Q: The target is an immunity 22 family protein from Bergeriella denitrificans, possibly a single domain: ENKMDNEKISIWISEYISYEEQKLLFIPSNDNRVKFLSDFEISTDDFFDYDHTIILYGIFEGKPTNLNKVKGIIKDYPQILDCWDEIENKLKENKIKKINYLLAVPDFEYSSKITRSDKLIFVGNFQYTQDFSSILEFLPEHLKNKLK

The starting minibinder has 93 residues: GLTEEQQMRIYELYKEMQYLANQIRNIEFNIKNLVIEYEKTLEESESGNGDDSEENEEKLERLLAEIEEKEERIKELKELIQEEAEIVLEIKS

This is the structural model for those sequences.
Amino acid sequence: ENKMDNEKISIWISEYISYEEQKLLFIPSNDNRVKFLSDFEISTDDFFDYDHTIILYGIFEGKPTNLNKVKGIIKDYPQILDCWDEIENKLKENKIKKINYLLAVPDFEYSSKITRSDKLIFVGNFQYTQDFSSILEFLPEHLKNKLK
Amino acid sequence: GLTEEQQMRIYELYKEMQYLANQIRNIEFNIKNLVIEYEKTLEESESGNGDDSEENEEKLERLLAEIEEKEERIKELKELIQEEAEIVLEIKS
């Protein structure tokens, strides 16, 4: 009984961003701050690690994708899938019909007032129920059997 | 049995493994798209638009380097997942 009931996640999207533009979001600048953190005024703690960020771009094949098709292509990302209906409703409220980029930061609750910067739009903060079953795909068979 | 501290440690390791799995999946999709771009650029180079041949060769080299870098990253991430899984088993033993 404890920490798992309140899993938090923050979601950003883009309606269209190019391959080179999305790479620039996470290239460190002069102060070792990445553009994403500066654009959205996220305080740098040494614990905020962009390696923990889920970045979906290649799965969209660089093409803006209708929202009604996104749920099927993100099914291997349980943290996003679990709250996708809420995300989609928020996007529809903002008259967004297609996306080619989604950035998710699990275990984080965005609190700054900036909702748009360049090609990124902050959609909102959501909650999800944890599901670790998807890690088994990347383990050797004998470890899969032992990690139950 | 496991202490609360050990249970929390295992939970954190599972979360780290999940982050690594998400990264691997995303990189695999990025590689597929880079390969498509590479093949498309190669076809354009072969159709004989010679004025841009040096730019196409530079682009092909950049695409291959990026693909190789990402393949190496996937290998590193898979090793980390296995290492973290072994730590979980050690705690449980």

How does it sit?

A: Every structure and binding outcome here comes from computation, not experiment. Binder helix 1 runs from target F132 past H52, Y77 and F138 to G58. Binder helix 2 meets target Y19 and K23 through E66, while its later turns cover target L139, L143 and L147.

Q: What does Y19E do in binder helix 1?

A: It is predicted to be neutral. The tyrosine touches target H52 and P106 and hydrogen-bonds to D107; glutamate keeps only H52, suggesting the ring is dispensable. Only improvements carry forward, so the start remains the running best.

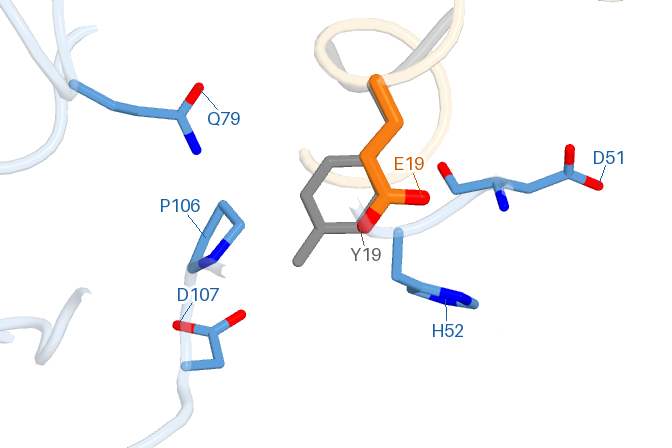
Binder Y19E near target H52, P106 and D107, with the old side chain gray, the new one orange and target residues blue. Only one of the repeated predictions is pictured each time, with dashes for its possible hydrogen bonds; only those that persist from model to model count as bonds in the text.

Q: And M8A+I24V+F29H, in the same helix?

A: This candidate ranks about the same. Binder position 8 has no steady target contact either way, the smaller V24 still reaches target F138, and histidine replaces phenylalanine against target G58 and I59.

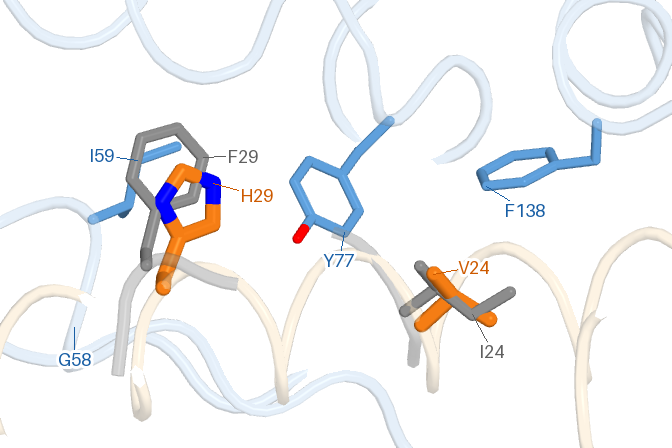
Binder F29H and I24V with target G58, I59 and F138.

Q: What about N26V+I81M, one in each helix?

A: The pair outperforms the start in silico and becomes the running best. Binder N26 hydrogen-bonds to the backbone of target I55, whereas valine rests against target Y77. Methionine keeps the isoleucine's contacts with target F138 and L139 and adds I135. Better nonpolar packing may explain the gain, but neither mutation is tested alone.

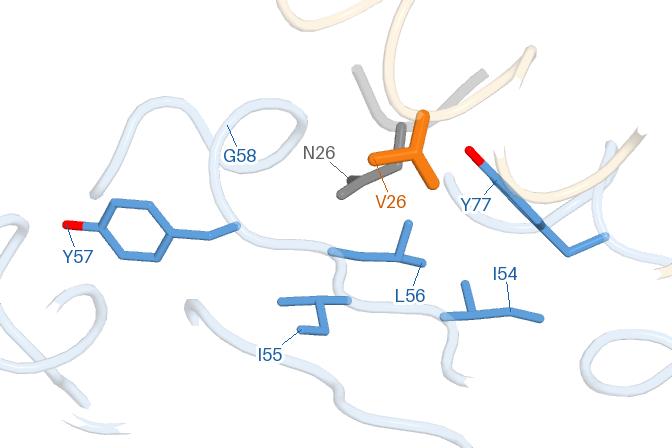
Binder N26V with target I54, I55 and Y77.

Q: How does R25Q fare in helix 1?

A: It ranks level with the running best. Arginine's salt bridge to target E137 and hydrogen bond to the S134 backbone disappear, but glutamine still lies against D76, Y77 and F138 and bonds to the D76 backbone. The charge seems optional.

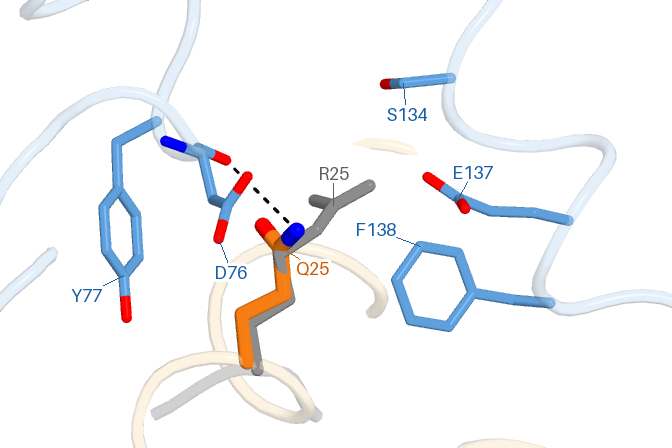
Binder R25Q with target D76, Y77, E137 and F138.

Q: And R25L+E28I?

A: This candidate ranks far worse. Of the arginine's target partners, leucine keeps only F138, which isoleucine also meets more fully than glutamate does. The pose shifts, and binder Y11 and Y14 lose target F132 and I135, respectively. Leaving target D76 and Y77 uncovered may matter, though either mutation could be responsible.

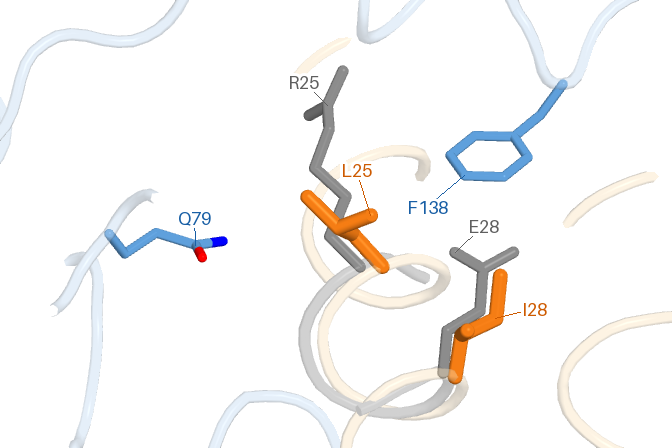
Binder R25L+E28I with target Q79 and F138, the old binder overlaid on the new pose.

Q: What does N33Y do, farther along helix 1?

A: It is predicted to improve binding and is carried forward. Asparagine hydrogen-bonds to the backbone of target G58; tyrosine instead spans target Y19, Y57 and E61. Binder N30 now bonds to that backbone, and binder L34 and E66 engage target Y19. The broad ring probably suits this aromatic patch.

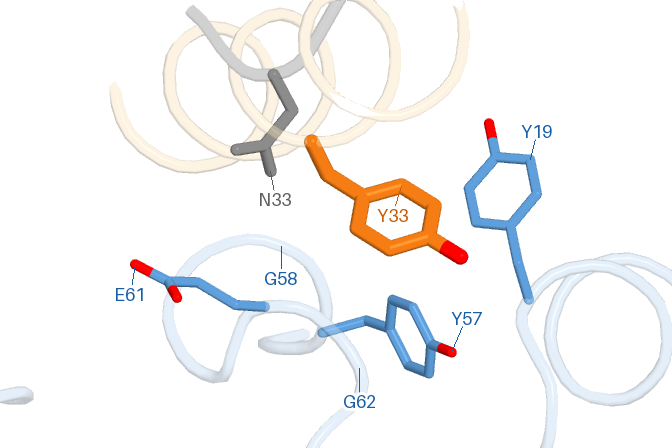
Binder N33Y with target Y19, Y57 and E61.

Q: What about L20R+A21R+F29E, in the middle of that helix?

A: Together they rank better, giving a new running best. Alanine at 21 touches only target F138; arginine also reaches S134, bonds to the D76 backbone and forms a salt bridge with E137. Binder E29 retains target G58 and I59 and adds a hydrogen bond to Y77. Binder position 20 makes no steady contact. The new polar links plausibly help, but their contributions cannot be separated.

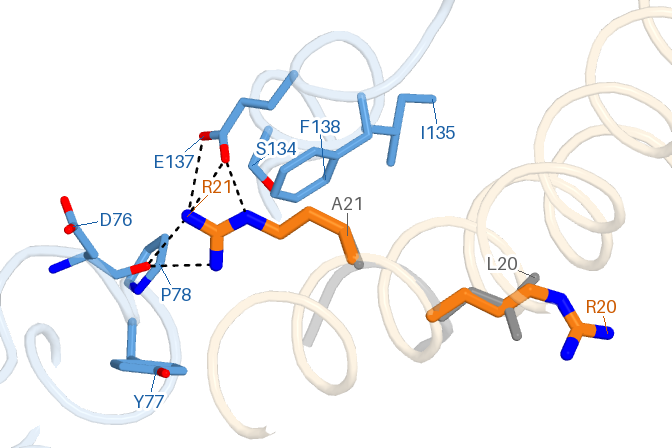
Binder A21R and L20R with target D76, S134, E137 and F138.

Q: And E29D+L60M+Q82A, across both helices?

A: The predicted effect is neutral. The shorter aspartate still hydrogen-bonds to target Y77, and binder position 60 stays out of steady contact. Alanine only grazes target P140 and L143, where glutamine sits more closely, with no evident net cost.

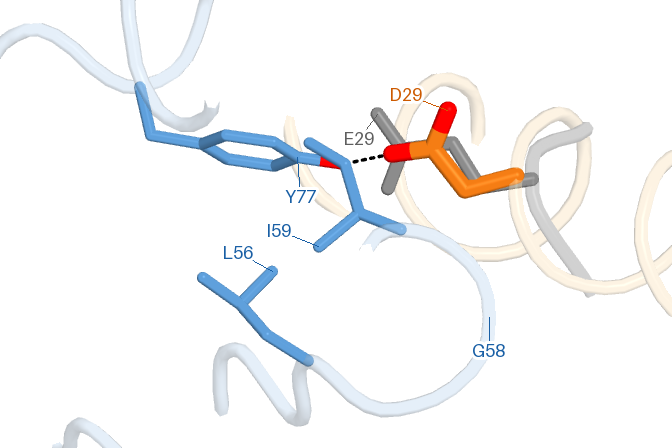
Binder E29D with target G58, I59 and Y77.

Q: How does N30K fare in helix 1?

A: It is predicted to be deleterious. Asparagine's hydrogen bond to the target G58 backbone is lost, and lysine merely brushes Y50. Binder E29 also loses target G58. A short amide apparently fits here better than a long, charged chain.

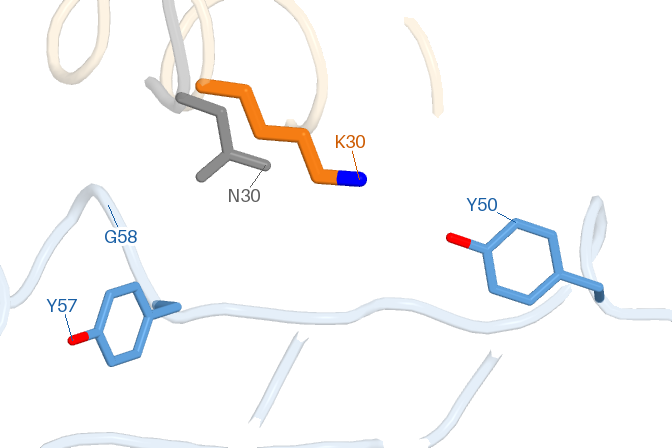
Binder N30K with target Y50, Y57 and G58.

Q: What about E16Q, earlier in that helix?

A: The ranking is essentially unchanged. Glutamate hydrogen-bonds to target H52, while glutamine finds no lasting partner, so that bond seems to contribute little.

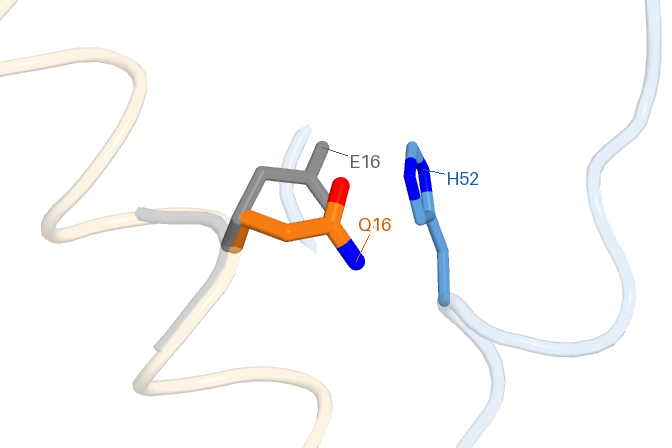
Binder E16Q with target H52.

Q: And R21A+R25F+K92R?

A: This candidate is predicted to be neutral. Both arginines' salt bridges vanish, and alanine keeps only target F138, but phenylalanine covers D76, Y77, E137 and F138. Binder position 92, in helix 2, remains peripheral. Broad ring contact may compensate for the lost charge pairing.

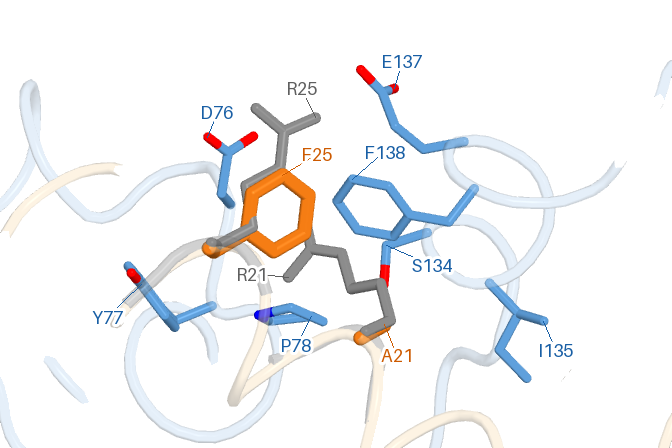
Binder R25F and R21A with target D76, Y77, E137 and F138.

Q: What does Q23N+E28K do in helix 1?

A: It performs much like the running best in silico. The shorter amide preserves the hydrogen bond to the target D51 backbone. Lysine, like glutamate, leans on target F138, suggesting that this contact depends little on charge.

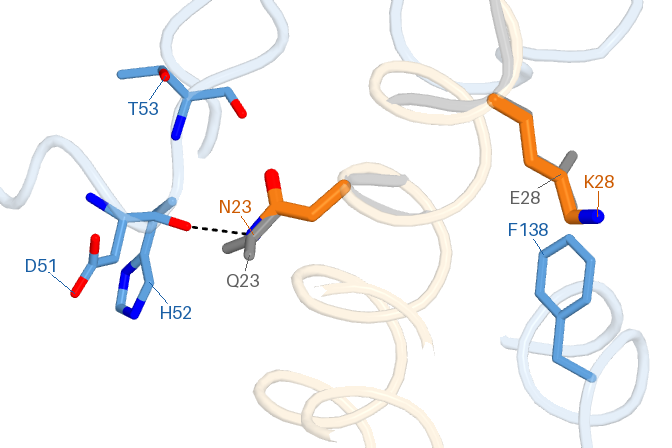
Binder Q23N+E28K with target D51 and F138.

Q: How about Q82W in helix 2?

A: It ranks about the same. Tryptophan keeps glutamine's contacts with target P140 and L143, adds L139 and hydrogen-bonds to the F138 backbone. The contacts do not explain why this brings no gain.

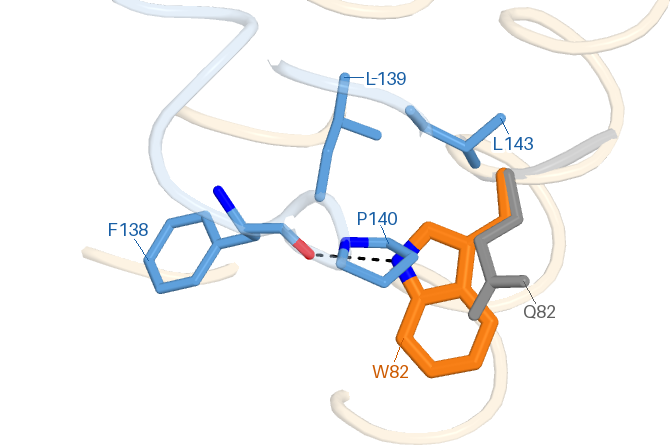
Binder Q82W with target F138, L139, P140 and L143.

Q: And E16R+E28G+M81R?

A: Predicted binding is about unchanged. Binder positions 16 and 28 let go of target H52 and F138, respectively. At binder 81, methionine's nonpolar contact with target I135 gives way to arginine's hydrogen bonds to the I135 and E137 backbones and contact with L139. Gains and losses may cancel.

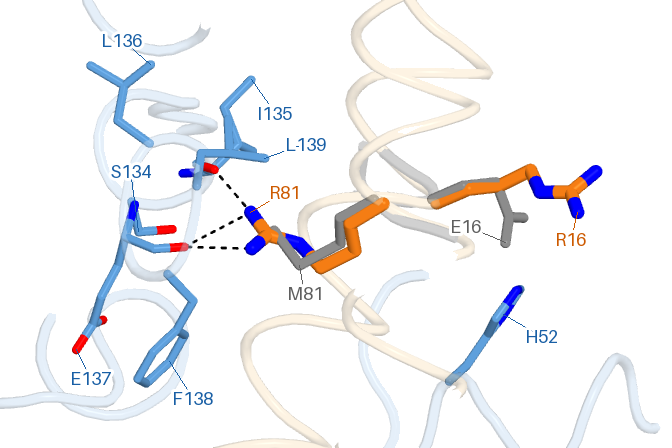
Binder M81R and E16R with target H52, I135, E137 and L139.

Q: What does Q82H do?

A: It is neutral in silico. Histidine keeps target P140 but loses L143. Alongside alanine and tryptophan, this suggests a tolerant position.

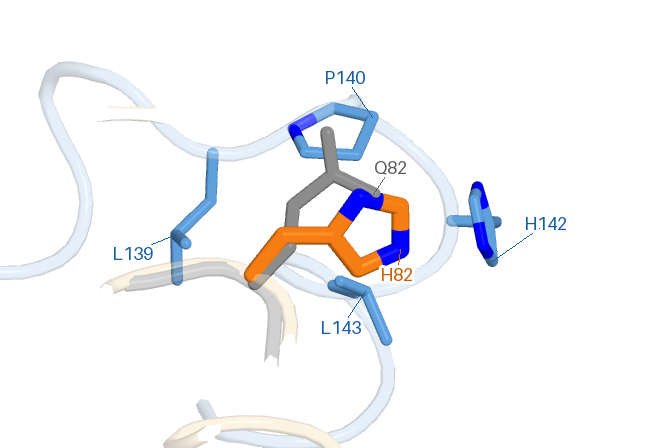
Binder Q82H with target P140 and L143.

Q: What about R21K+L34M+E66L, across both helices?

A: The combination is predicted to impair binding. Lysine still bonds to the target D76 backbone but lacks arginine's salt bridge to E137. Binder M34 and L66 both lose target Y19, and leucine cannot reproduce glutamate's salt bridge to target K23. Since another candidate loses binder R21 without net harm, the Y19 and K23 patch of the target is a plausible cause, though not an isolated one.

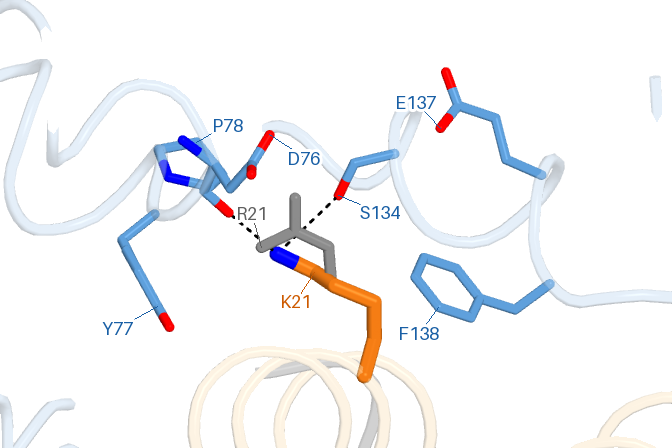
Binder R21K with target D76, S134, E137 and F138.

Q: And K15Y in helix 1?

A: It ranks on a par with the running best. Tyrosine retains lysine's contact with target F132, touches D107 and hydrogen-bonds to E7, yet these additions bring no evident benefit.

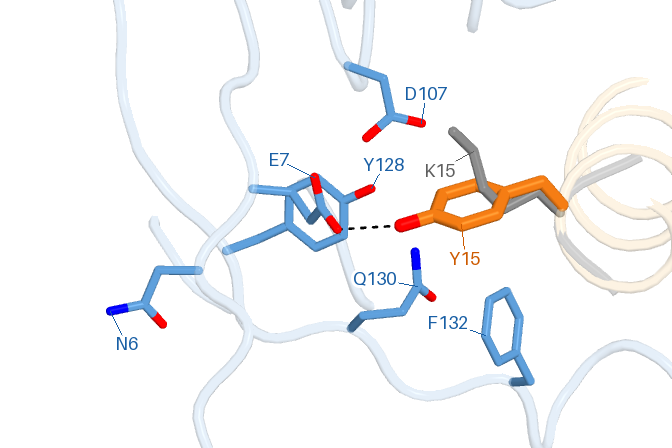
Binder K15Y with target E7, D107 and F132.

Q: Which design is best overall?

A: The one carrying L20R+A21R+N26V+F29E+N33Y+I81M. It ranks far better than the start, with a confidently predicted interface: GLTEEQQMRIYELYKEMQYRRNQIRVIEENIKYLVIEYEKTLEESESGNGDDSEENEEKLERLLAEIEEKEERIKELKELMQEEAEIVLEIKS

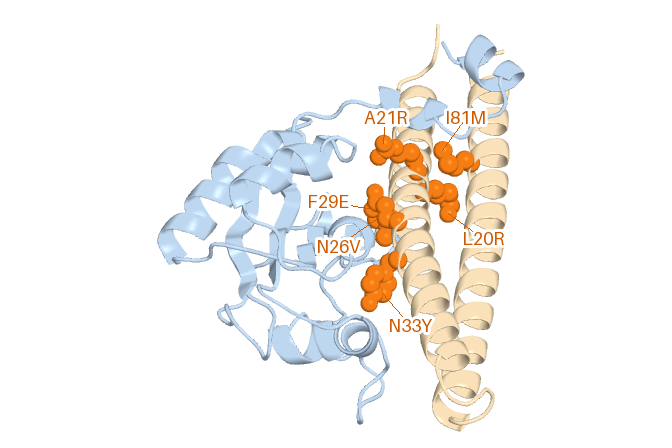
The final complex, with the target pale blue, the binder pale orange and side chains that differ from the start as orange spheres.

Q: What does this target want from a binder?

A: The predictions favor an aromatic ring at binder 33, against target Y19 and Y57, and a short amide at binder 30 for the target G58 backbone. Single mutations support both.

With less certainty, because they arrive in groups, the predictions favor nonpolar binder V26 and M81 against target Y77 and I135, a long, basic binder R21 toward target D76 and E137, and a hydrogen-bond acceptor at binder 29 for target Y77. Binder 25 appears to need reach across target D76, Y77 and F138, which arginine, glutamine and phenylalanine all supply. Binder L34 and E66 seem worth keeping for target Y19 and K23.

Binder positions 15, 16, 19 and 82 tolerate the replacements tried, and extra contacts alone do not ensure a better ranking. The predictions disfavor N30K, R21K+L34M+E66L and, most strongly, R25L+E28I.